# Side-chain changes in a nanobody against an MPN domain

The site on this MPN domain-containing protein from a Salegentibacter species poses a mixed chemical problem. A binder must cover nonpolar side chains on strands and a helix while satisfying exposed backbone groups and nearby charges of both signs. All structures and binding outcomes here are computed predictions, and none comes from an experiment.

Target sequence: MVDIKIVIKNALEKLASSLILVHNHPSGNAKPGENDKVQTRLLKEAAALFDISLLDHLIIAGDEYFSFADDGLI

Starting nanobody (VHH): QVQLQESGGGLVQPGGSLRLSCAASGSILSDNLMGWYRQTPGNQRELVATIFSTGASKYADSLKGRFTISRENAENTVYLQMNSLKPEDTAIYYCKYGDIEFGVILISYWGQGTQVTVSS

Modelled complex:
């Protein structure tokens, strides 16, 4: 689960203009769930208020990972 | 804070093979993402392959089967095995590294690039 305030805090402290979210699915299923999609949208909106671009969200599951950007979800 | 040293580029004939290496040094976190991108003149850098420190990997669809990414975590080194090379694979190949902290990559590092030229 993503804690948006921690992500934004760290991005601001490092003066980042972009970020990539990385998330692990221990179940082995790389497909994003509904909560993953909602959190991605919320983080993108929050970061944009500070002129920080959410470039991608990568979900790791086992030997593979899913990219939101590759599937047009970002 | 992170230095990337690429090697293994060069001139090769069509159908040949090359193996690229990229060693990361400096303030390296155990949780990281490394990979290879390539660029031709007038174009944006495009994904070739990426690999997490866990071994999870991804390839550009068009290169799957010909290129294999692997890594040696003890030496923070990533490799790209390129087989059945074609003239269209000619490009500058860049290594990329990103630390993962609190579930995010905020800063990425790029190597200087290594030229790969495929011509008869």
């Amino acid at each position: 689960m993503v804690d948006i305030k921690i992500v934004i805090k760290n991005a601001l402290e490092k003066l980042a203009s972009s970020l990539i979210l990385v998330h692990n699915h221990p179940s082995g299923n790389a497909k994003p769930g509904e909560n993953d999609k909602v959190q991605t949208r919320l983080l993108k909106e929050a970061a944009a208020l500070f002129d920080i671009s959410l470039l991608d969200h990568l979900i790791i599951a086992g030997d593979e990972y899913f990219s939101f950007a590759d599937d047009g979800l970002i | 804070q992170v230095q990337l040293q690429e090697s293994g580029g060069g001139l090769v004939q069509p159908g040949g093979s090359l193996r690229l290496s990229c060693a990361a040094s400096g303030s390296i976190l155990s949780d990281n993402l490394m990979g290879w991108y390539r660029q031709t003149p007038g174009n944006q850098r495009e994904l070739v392959a990426t690999i997490f420190s866990t071994g999870a990997s991804k390839y550009a669809d068009s290169l799957k089967g010909r290129f294999t990414i692997s890594r040696e975590n003890a030496e923070n080194t990533v490799y790209l095995q390129m087989n059945s090379l074609k003239p269209e694979d000619t490009a500058i190949y860049y290594c990329k590294y990103g630390d993962i902290e609190f579930g995010v990559i905020l800063i990425s590092y790029w190597g200087q690039g290594t030229q790969v030229t495929v011509s008869s």

Residues are numbered sequentially along each chain, not by an antibody scheme. In the starting model, the binder's CDR2 loop covers target Val22, Leu58, Ile60 and Tyr65 and reaches the acidic Asp63, Glu64 and Asp70. CDR3 pairs with the target backbone at Ile20 and Val22 and lies against the helix bearing Asn10, Ala11 and Lys14. Each variant is made from and compared with the current lead, initially this design.

## Variant 1

With p.Gly55Tyr/p.Ser57Thr, predicted binding is reduced. Tyr55 only grazes target Asp63, as glycine does, so its ring finds little to cover. Thr57 keeps the backbone pairing with target Asp63 and adds hydrogen bonds to the Asp63 and Tyr65 backbones. These contacts do not explain the decline.

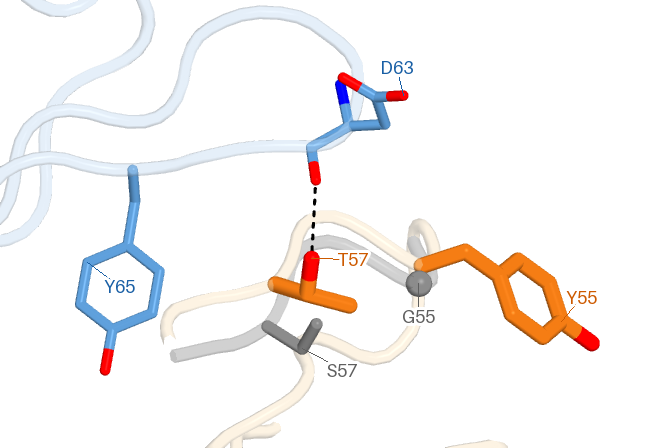
Changes p.Gly55Tyr/p.Ser57Thr near target Asp63 and Tyr65, with old side chains gray, new ones orange and target residues blue. Each close-up shows one of several predicted models, with close polar atoms joined by dashes; the text counts only contacts that most of the models share.

## Variant 2

The combination p.Lys58Phe/p.Phe102His/p.Leu106Val scores far below the current lead. The variant cannot be placed reliably, so its contacts are unknown. Phenylalanine cannot reproduce the Lys58 salt bridge to target Asp70, and valine has less reach than Leu106 toward the target helix. Either could matter, whereas the replaced Phe102 has little contact to lose.

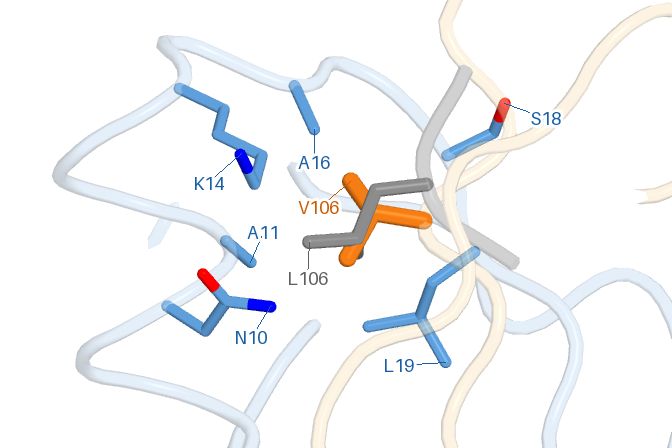
Change p.Leu106Val beside target Asn10, Ala11, Lys14 and Leu19.

## Variant 3

Computed binding goes up with p.Thr50Ser/p.Glu101Lys/p.Leu106Tyr, which becomes the current lead. Like leucine, Tyr106 rests against target Asn10, Ala11 and Lys14, but it also hydrogen-bonds to Asn10. Ser50 keeps the hydrogen bond to target Tyr65 and lies against that residue. Lys101 replaces a salt bridge to target Lys14 with two neighboring positive charges, a probable cost that the other changes appear to outweigh.

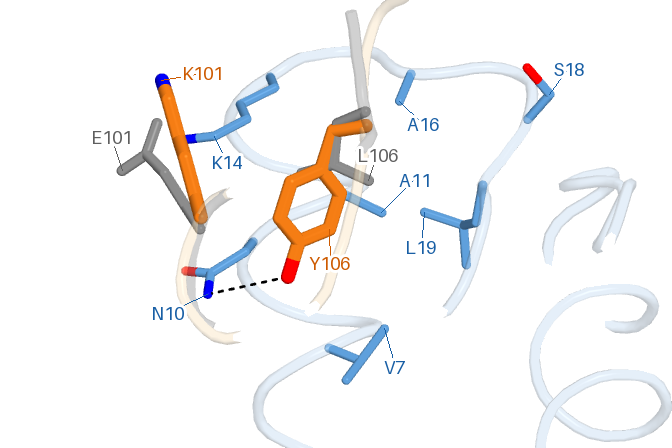
Changes p.Glu101Lys/p.Leu106Tyr with target Val7, Asn10, Ala11 and Lys14.

## Variant 4

The variant p.Ile105Leu/p.Tyr106Phe is predicted to bind far worse. In the current lead, Ile105 pairs with the backbone of target Ile20 and contacts Ile20 and Val22. Leucine lacks the β-branching that favors an extended strand, and phenylalanine lacks a hydroxyl for target Asn10. With no dependable model of this complex, both explanations are tentative.

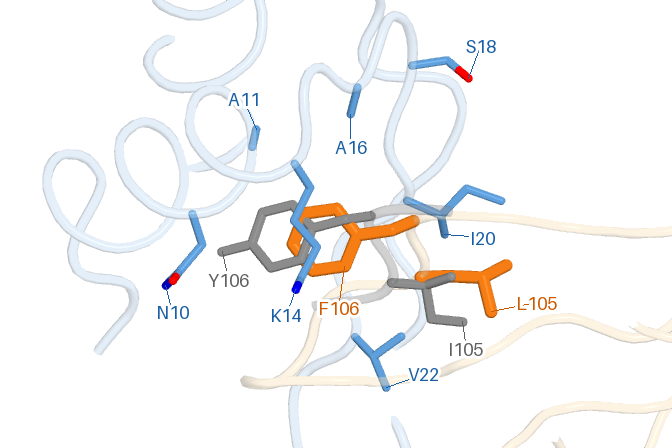
Changes p.Ile105Leu/p.Tyr106Phe near target Asn10, Lys14, Ile20 and Val22.

## Variant 5

The pair p.Phe52Tyr/p.Ala56Leu underperforms in silico. Phe52 covers target Val22, Leu58, Ile60 and Tyr65, whereas Tyr52 merely brushes the first two. Leu56 loses alanine's contacts with target Asp63 and Glu64, and hydrogen bonds from binder Ser50 and Ser57 disappear. A hydroxyl on a nonpolar patch, extra bulk at 56, or both may displace CDR2.

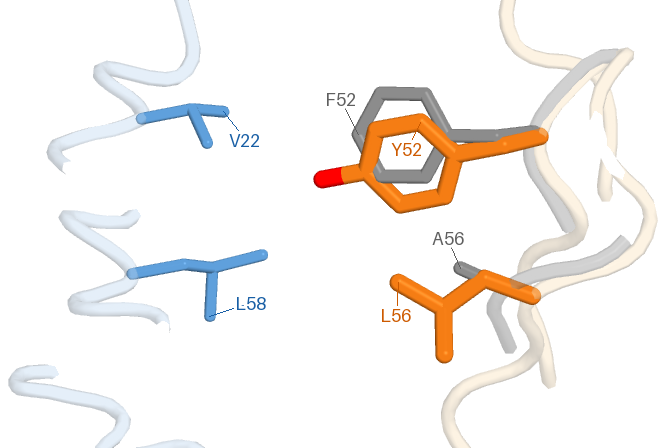
Changes p.Phe52Tyr/p.Ala56Leu near target Val22 and Leu58, with the old binder overlaid on the new pose.

## Variant 6

With p.Ala56Ser/p.Asp99Pro, predicted binding is improved, and both changes are carried forward. Ser56 stays against target Glu64 and adds a hydrogen bond to the Gly62 backbone, a good use of a small polar group beside a loop. Neither residue at binder position 99 makes lasting target contact. Proline may stiffen CDR3, but the two contributions cannot be separated.

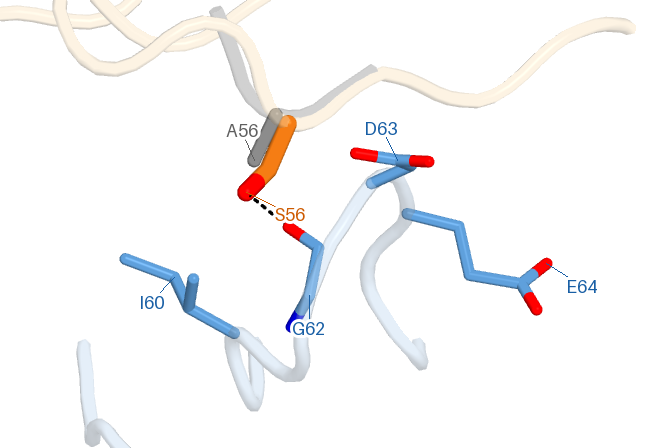
Change p.Ala56Ser beside target Ile60, Gly62, Asp63 and Glu64.

## Variant 7

For p.Ser57Thr/p.Tyr106Leu/p.Ile107Arg, computed binding goes down. Leu106 still meets target Ala11 and Lys14 but gives up tyrosine's contacts with Val7 and Asn10, including the hydrogen bond. Thr57 adds a bond to the target Asp63 backbone, and position 107 has no stable contact before or after. The loss at 106 is the most visible candidate cause.

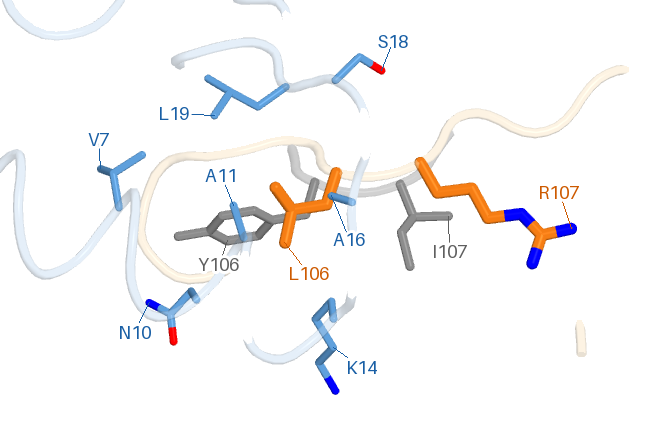
Changes p.Tyr106Leu/p.Ile107Arg with target Val7, Asn10, Ala11 and Lys14.

## Variant 8

With p.Ser56Lys/p.Lys58Ser/p.Tyr106Phe, predicted binding is sharply reduced. Ser58 retains contact with target Tyr65 but loses Ser67 and the Asp70 salt bridge. Lys56 bonds to the backbone of target Asp63 instead of Gly62, and binder Ser57 loses both backbone pairings. Phe106 preserves the helix packing without the bond to target Asn10. The penalty may be spread over several of these polar losses.

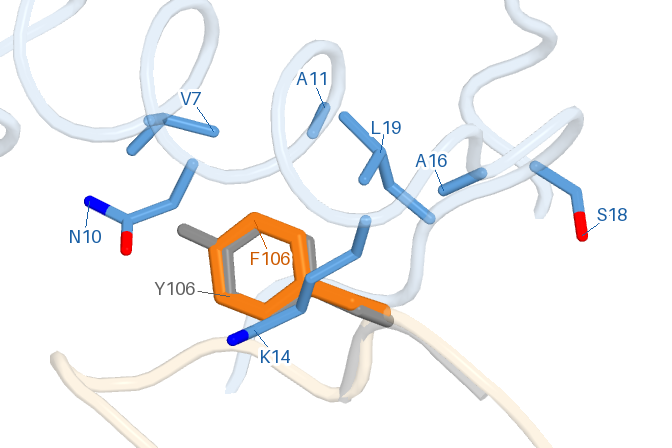
Change p.Tyr106Phe beside target Val7, Asn10, Lys14 and Leu19.

## Variant 9

The pair p.Phe52Arg/p.Tyr106Ser scores far below the current lead. Arg52 leaves target Val22 and Leu58 and bonds to the backbone of Gly62, Asp63 and Glu64. Ser106 loses the helix contacts and only skims target Leu19. The binder shifts, bringing its Tyr37 to target Asp70 while its Ser56 and Ser57 lose hydrogen bonds. The new polar contacts apparently cannot replace two aromatic rings.

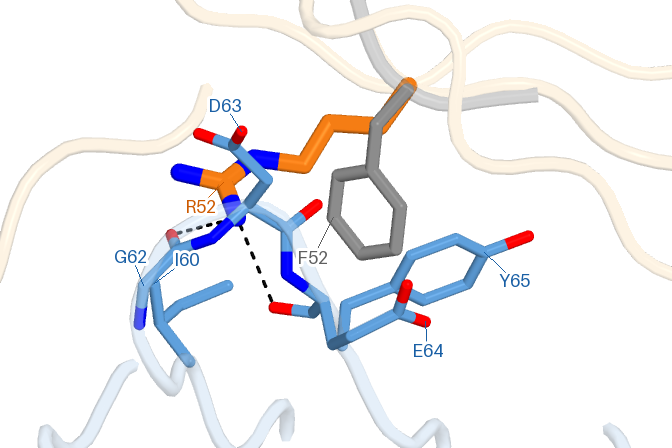
Change p.Phe52Arg near target Ile60 and Gly62 through Tyr65, with the old binder overlaid on the new pose.

## Variant 10

With p.Ser50Thr/p.Tyr106Leu, which restores two starting residues, computed binding drops steeply. Thr50 still hydrogen-bonds to target Tyr65, but the backbone bond from binder Ser57 to that residue is lost. Leu106 reaches target Ala16 and Leu19 while giving up Val7 and the Asn10 hydrogen bond, suggesting that nonpolar packing is an incomplete substitute for tyrosine.

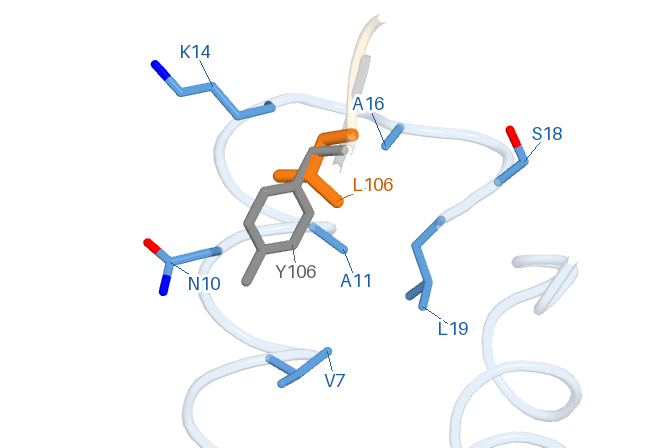
Change p.Tyr106Leu with target Val7, Asn10, Ala16 and Leu19.

## Variant 11

The variant p.Phe52Ile/p.Gly103Trp underperforms by a wide margin in silico. Ile52 keeps target Ile60 and Tyr65 but no longer reaches Val22 or Leu58, and binder Ser57 loses its bond to target Tyr65. Trp103 retains glycine's backbone bond to target Val22 and adds packing against Val22 and Asn24. The patch may need the breadth of a phenyl ring, although replacing glycine could also strain CDR3.

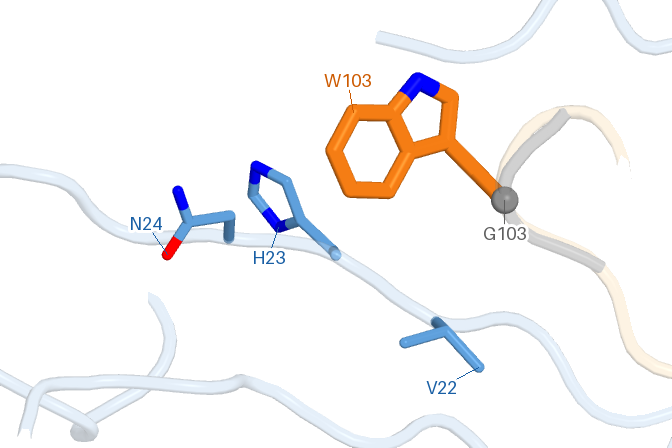
Change p.Gly103Trp beside target Val22, His23 and Asn24.

## Variant 12

For p.Ser50Lys/p.Ser57Gly/p.Tyr106Phe, predicted binding is reduced. Lys50 touches target Tyr65 without serine's hydrogen bond, and the more flexible Gly57 loses the backbone pairing with target Asp63 and Tyr65. Phe106 covers the helix but cannot bond to target Asn10 through its side chain. Hydrogen bonds vanish at all three positions, so any could contribute.

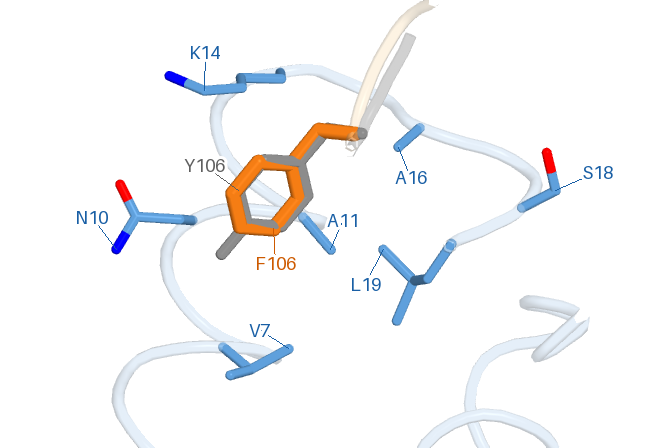
Change p.Tyr106Phe near target Asn10, Ala11, Lys14 and Leu19.

## Variant 13

The pair p.Lys101Glu/p.Ile107Arg outperforms the current lead in silico and replaces it. Glu101 restores the salt bridge to target Lys14, turning a like-charge approach into an attraction, and binder Tyr106 gains contact with target Ala16. Arg107, like isoleucine, has no persistent target partner. Charge pairing is the likelier explanation, although it is not tested alone.

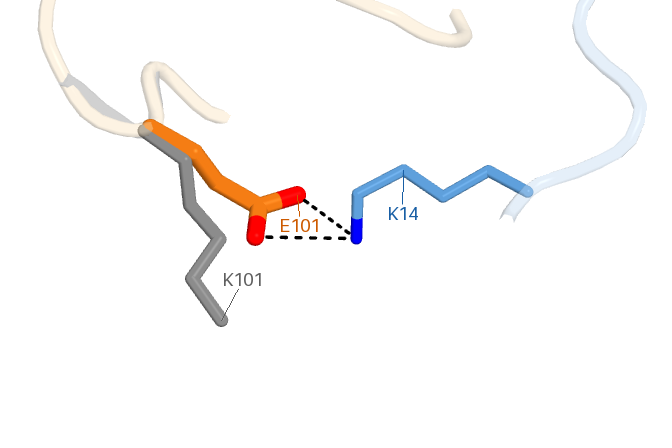
Change p.Lys101Glu beside target Lys14.

## Variant 14

Applied to the new lead, p.Ser50Thr/p.Tyr106Leu is again predicted to bind far worse. Thr50 keeps the bond to target Tyr65, and Leu106 lies against the same target residues as tyrosine. The evident loss is the hydrogen bond to target Asn10, which supports a role for the tyrosine hydroxyl but may not explain so large a drop.

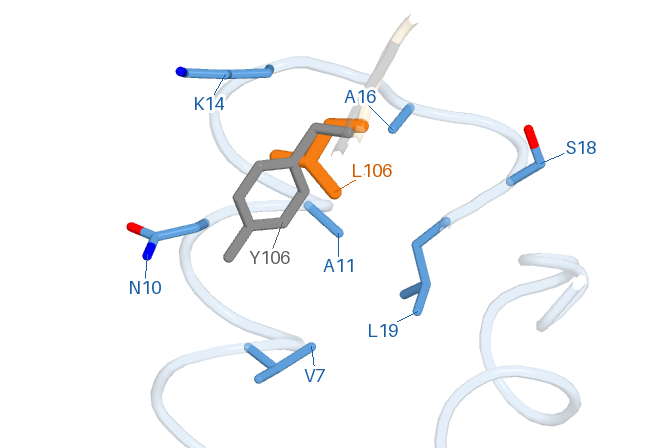
Change p.Tyr106Leu among target Asn10, Ala11, Lys14, Ala16 and Leu19.

## Variant 15

With p.Glu101Ile/p.Gly103Val/p.Ser108Leu, computed binding goes down sharply. Ile101 touches target Lys14 but cannot pair with its charge. Val103 keeps the backbone bond to target Val22, and Leu108 settles against target Ile20, which serine hardly reaches. Binder Tyr106 also loses its bond to target Asn10. The added nonpolar contact seems a poor exchange for these polar interactions.

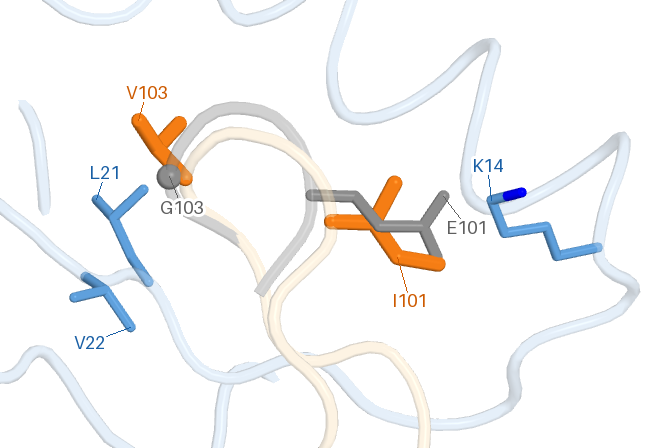
Changes p.Glu101Ile/p.Gly103Val near target Lys14, Leu21 and Val22.

## Variant 16

The combination p.Lys58Leu/p.Glu101Trp/p.Gly103Tyr scores below the current lead. Binder Leu58 keeps only target Tyr65, Trp101 lies against target Asn10 and Lys14, and Tyr103 preserves the backbone bond to target Val22. The salt bridges to target Asp70 and Lys14 are both gone, a plausible cost that new contacts from Trp101 and binder Ser56 may partly offset.

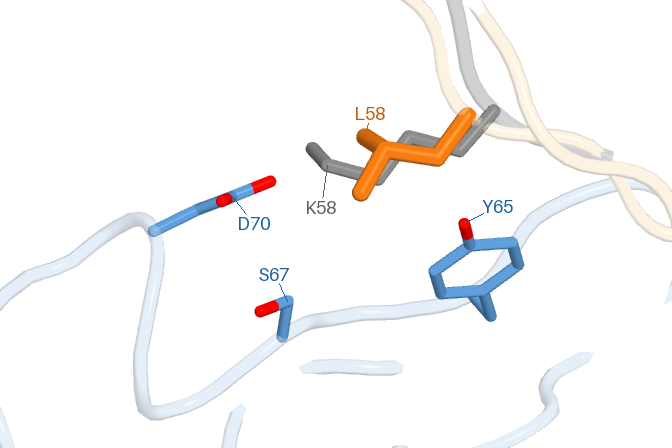
Change p.Lys58Leu beside target Tyr65, Ser67 and Asp70.

## Variant 17

The variant p.Asp31Ile/p.Tyr106Leu is predicted to bind worse. Position 31, in CDR1, makes no consistent target contact with either side chain, while Leu106 keeps the packing but loses the bond to target Asn10. The decline is milder than in variant 14, suggesting that Thr50 carries its own cost or that Ile31 compensates indirectly.

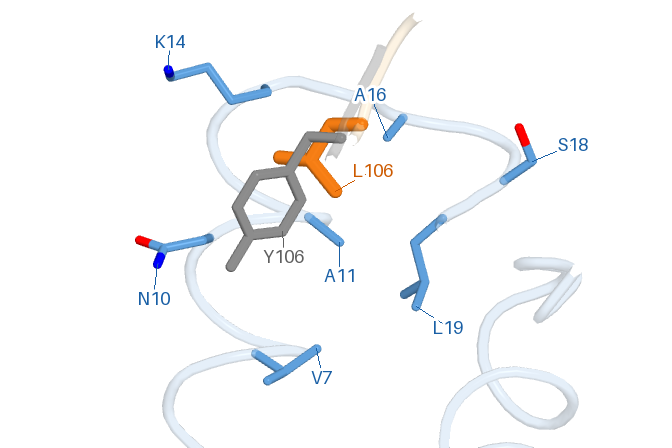
Change p.Tyr106Leu with target Asn10, Ala11, Lys14 and Leu19.

## The final design and what the target favors

Variant 13 is the best overall and is predicted to bind far better than the starting nanobody. It carries p.Thr50Ser/p.Ala56Ser/p.Asp99Pro/p.Leu106Tyr/p.Ile107Arg, and its interface is modelled with confidence.

Final sequence: QVQLQESGGGLVQPGGSLRLSCAASGSILSDNLMGWYRQTPGNQRELVASIFSTGSSKYADSLKGRFTISRENAENTVYLQMNSLKPEDTAIYYCKYGPIEFGVIYRSYWGQGTQVTVSS

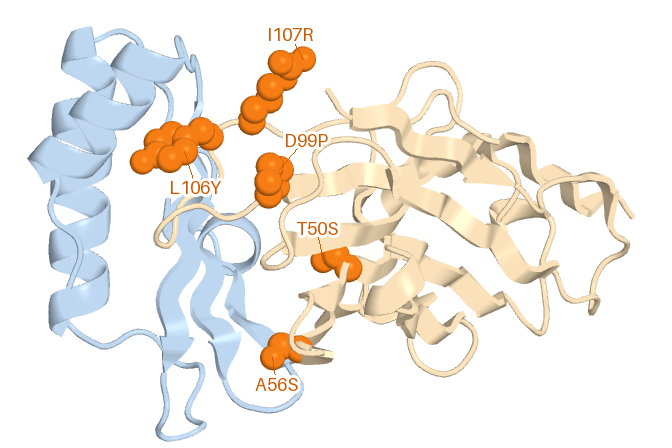
The final complex, with the target pale blue, the binder pale orange and side chains that differ from the start as orange spheres.

Because every variant combines changes, preferences at single positions are inferences. The predictions favor two different aromatic anchors: phenylalanine at binder position 52, spanning target Val22, Leu58, Ile60 and Tyr65, and tyrosine at 106, covering the target helix while hydrogen-bonding to Asn10. They also favor complementary charges, with binder Lys58 facing target Asp70 and binder Glu101 facing target Lys14.

In CDR2, small serines at 50, 56 and 57 suit the side-chain and backbone hydrogen bonds to target Gly62, Asp63 and Tyr65. In CDR3, the predictions favor keeping Gly103 and Ile105, which pair with the target strand. Pro99 and Arg107 accompany gains but have no established interface role.

The predictions disfavor replacing either anchor, even with a close relative, enlarging positions 50, 56 or 103, and trading salt bridges or backbone pairing for extra hydrophobic bulk.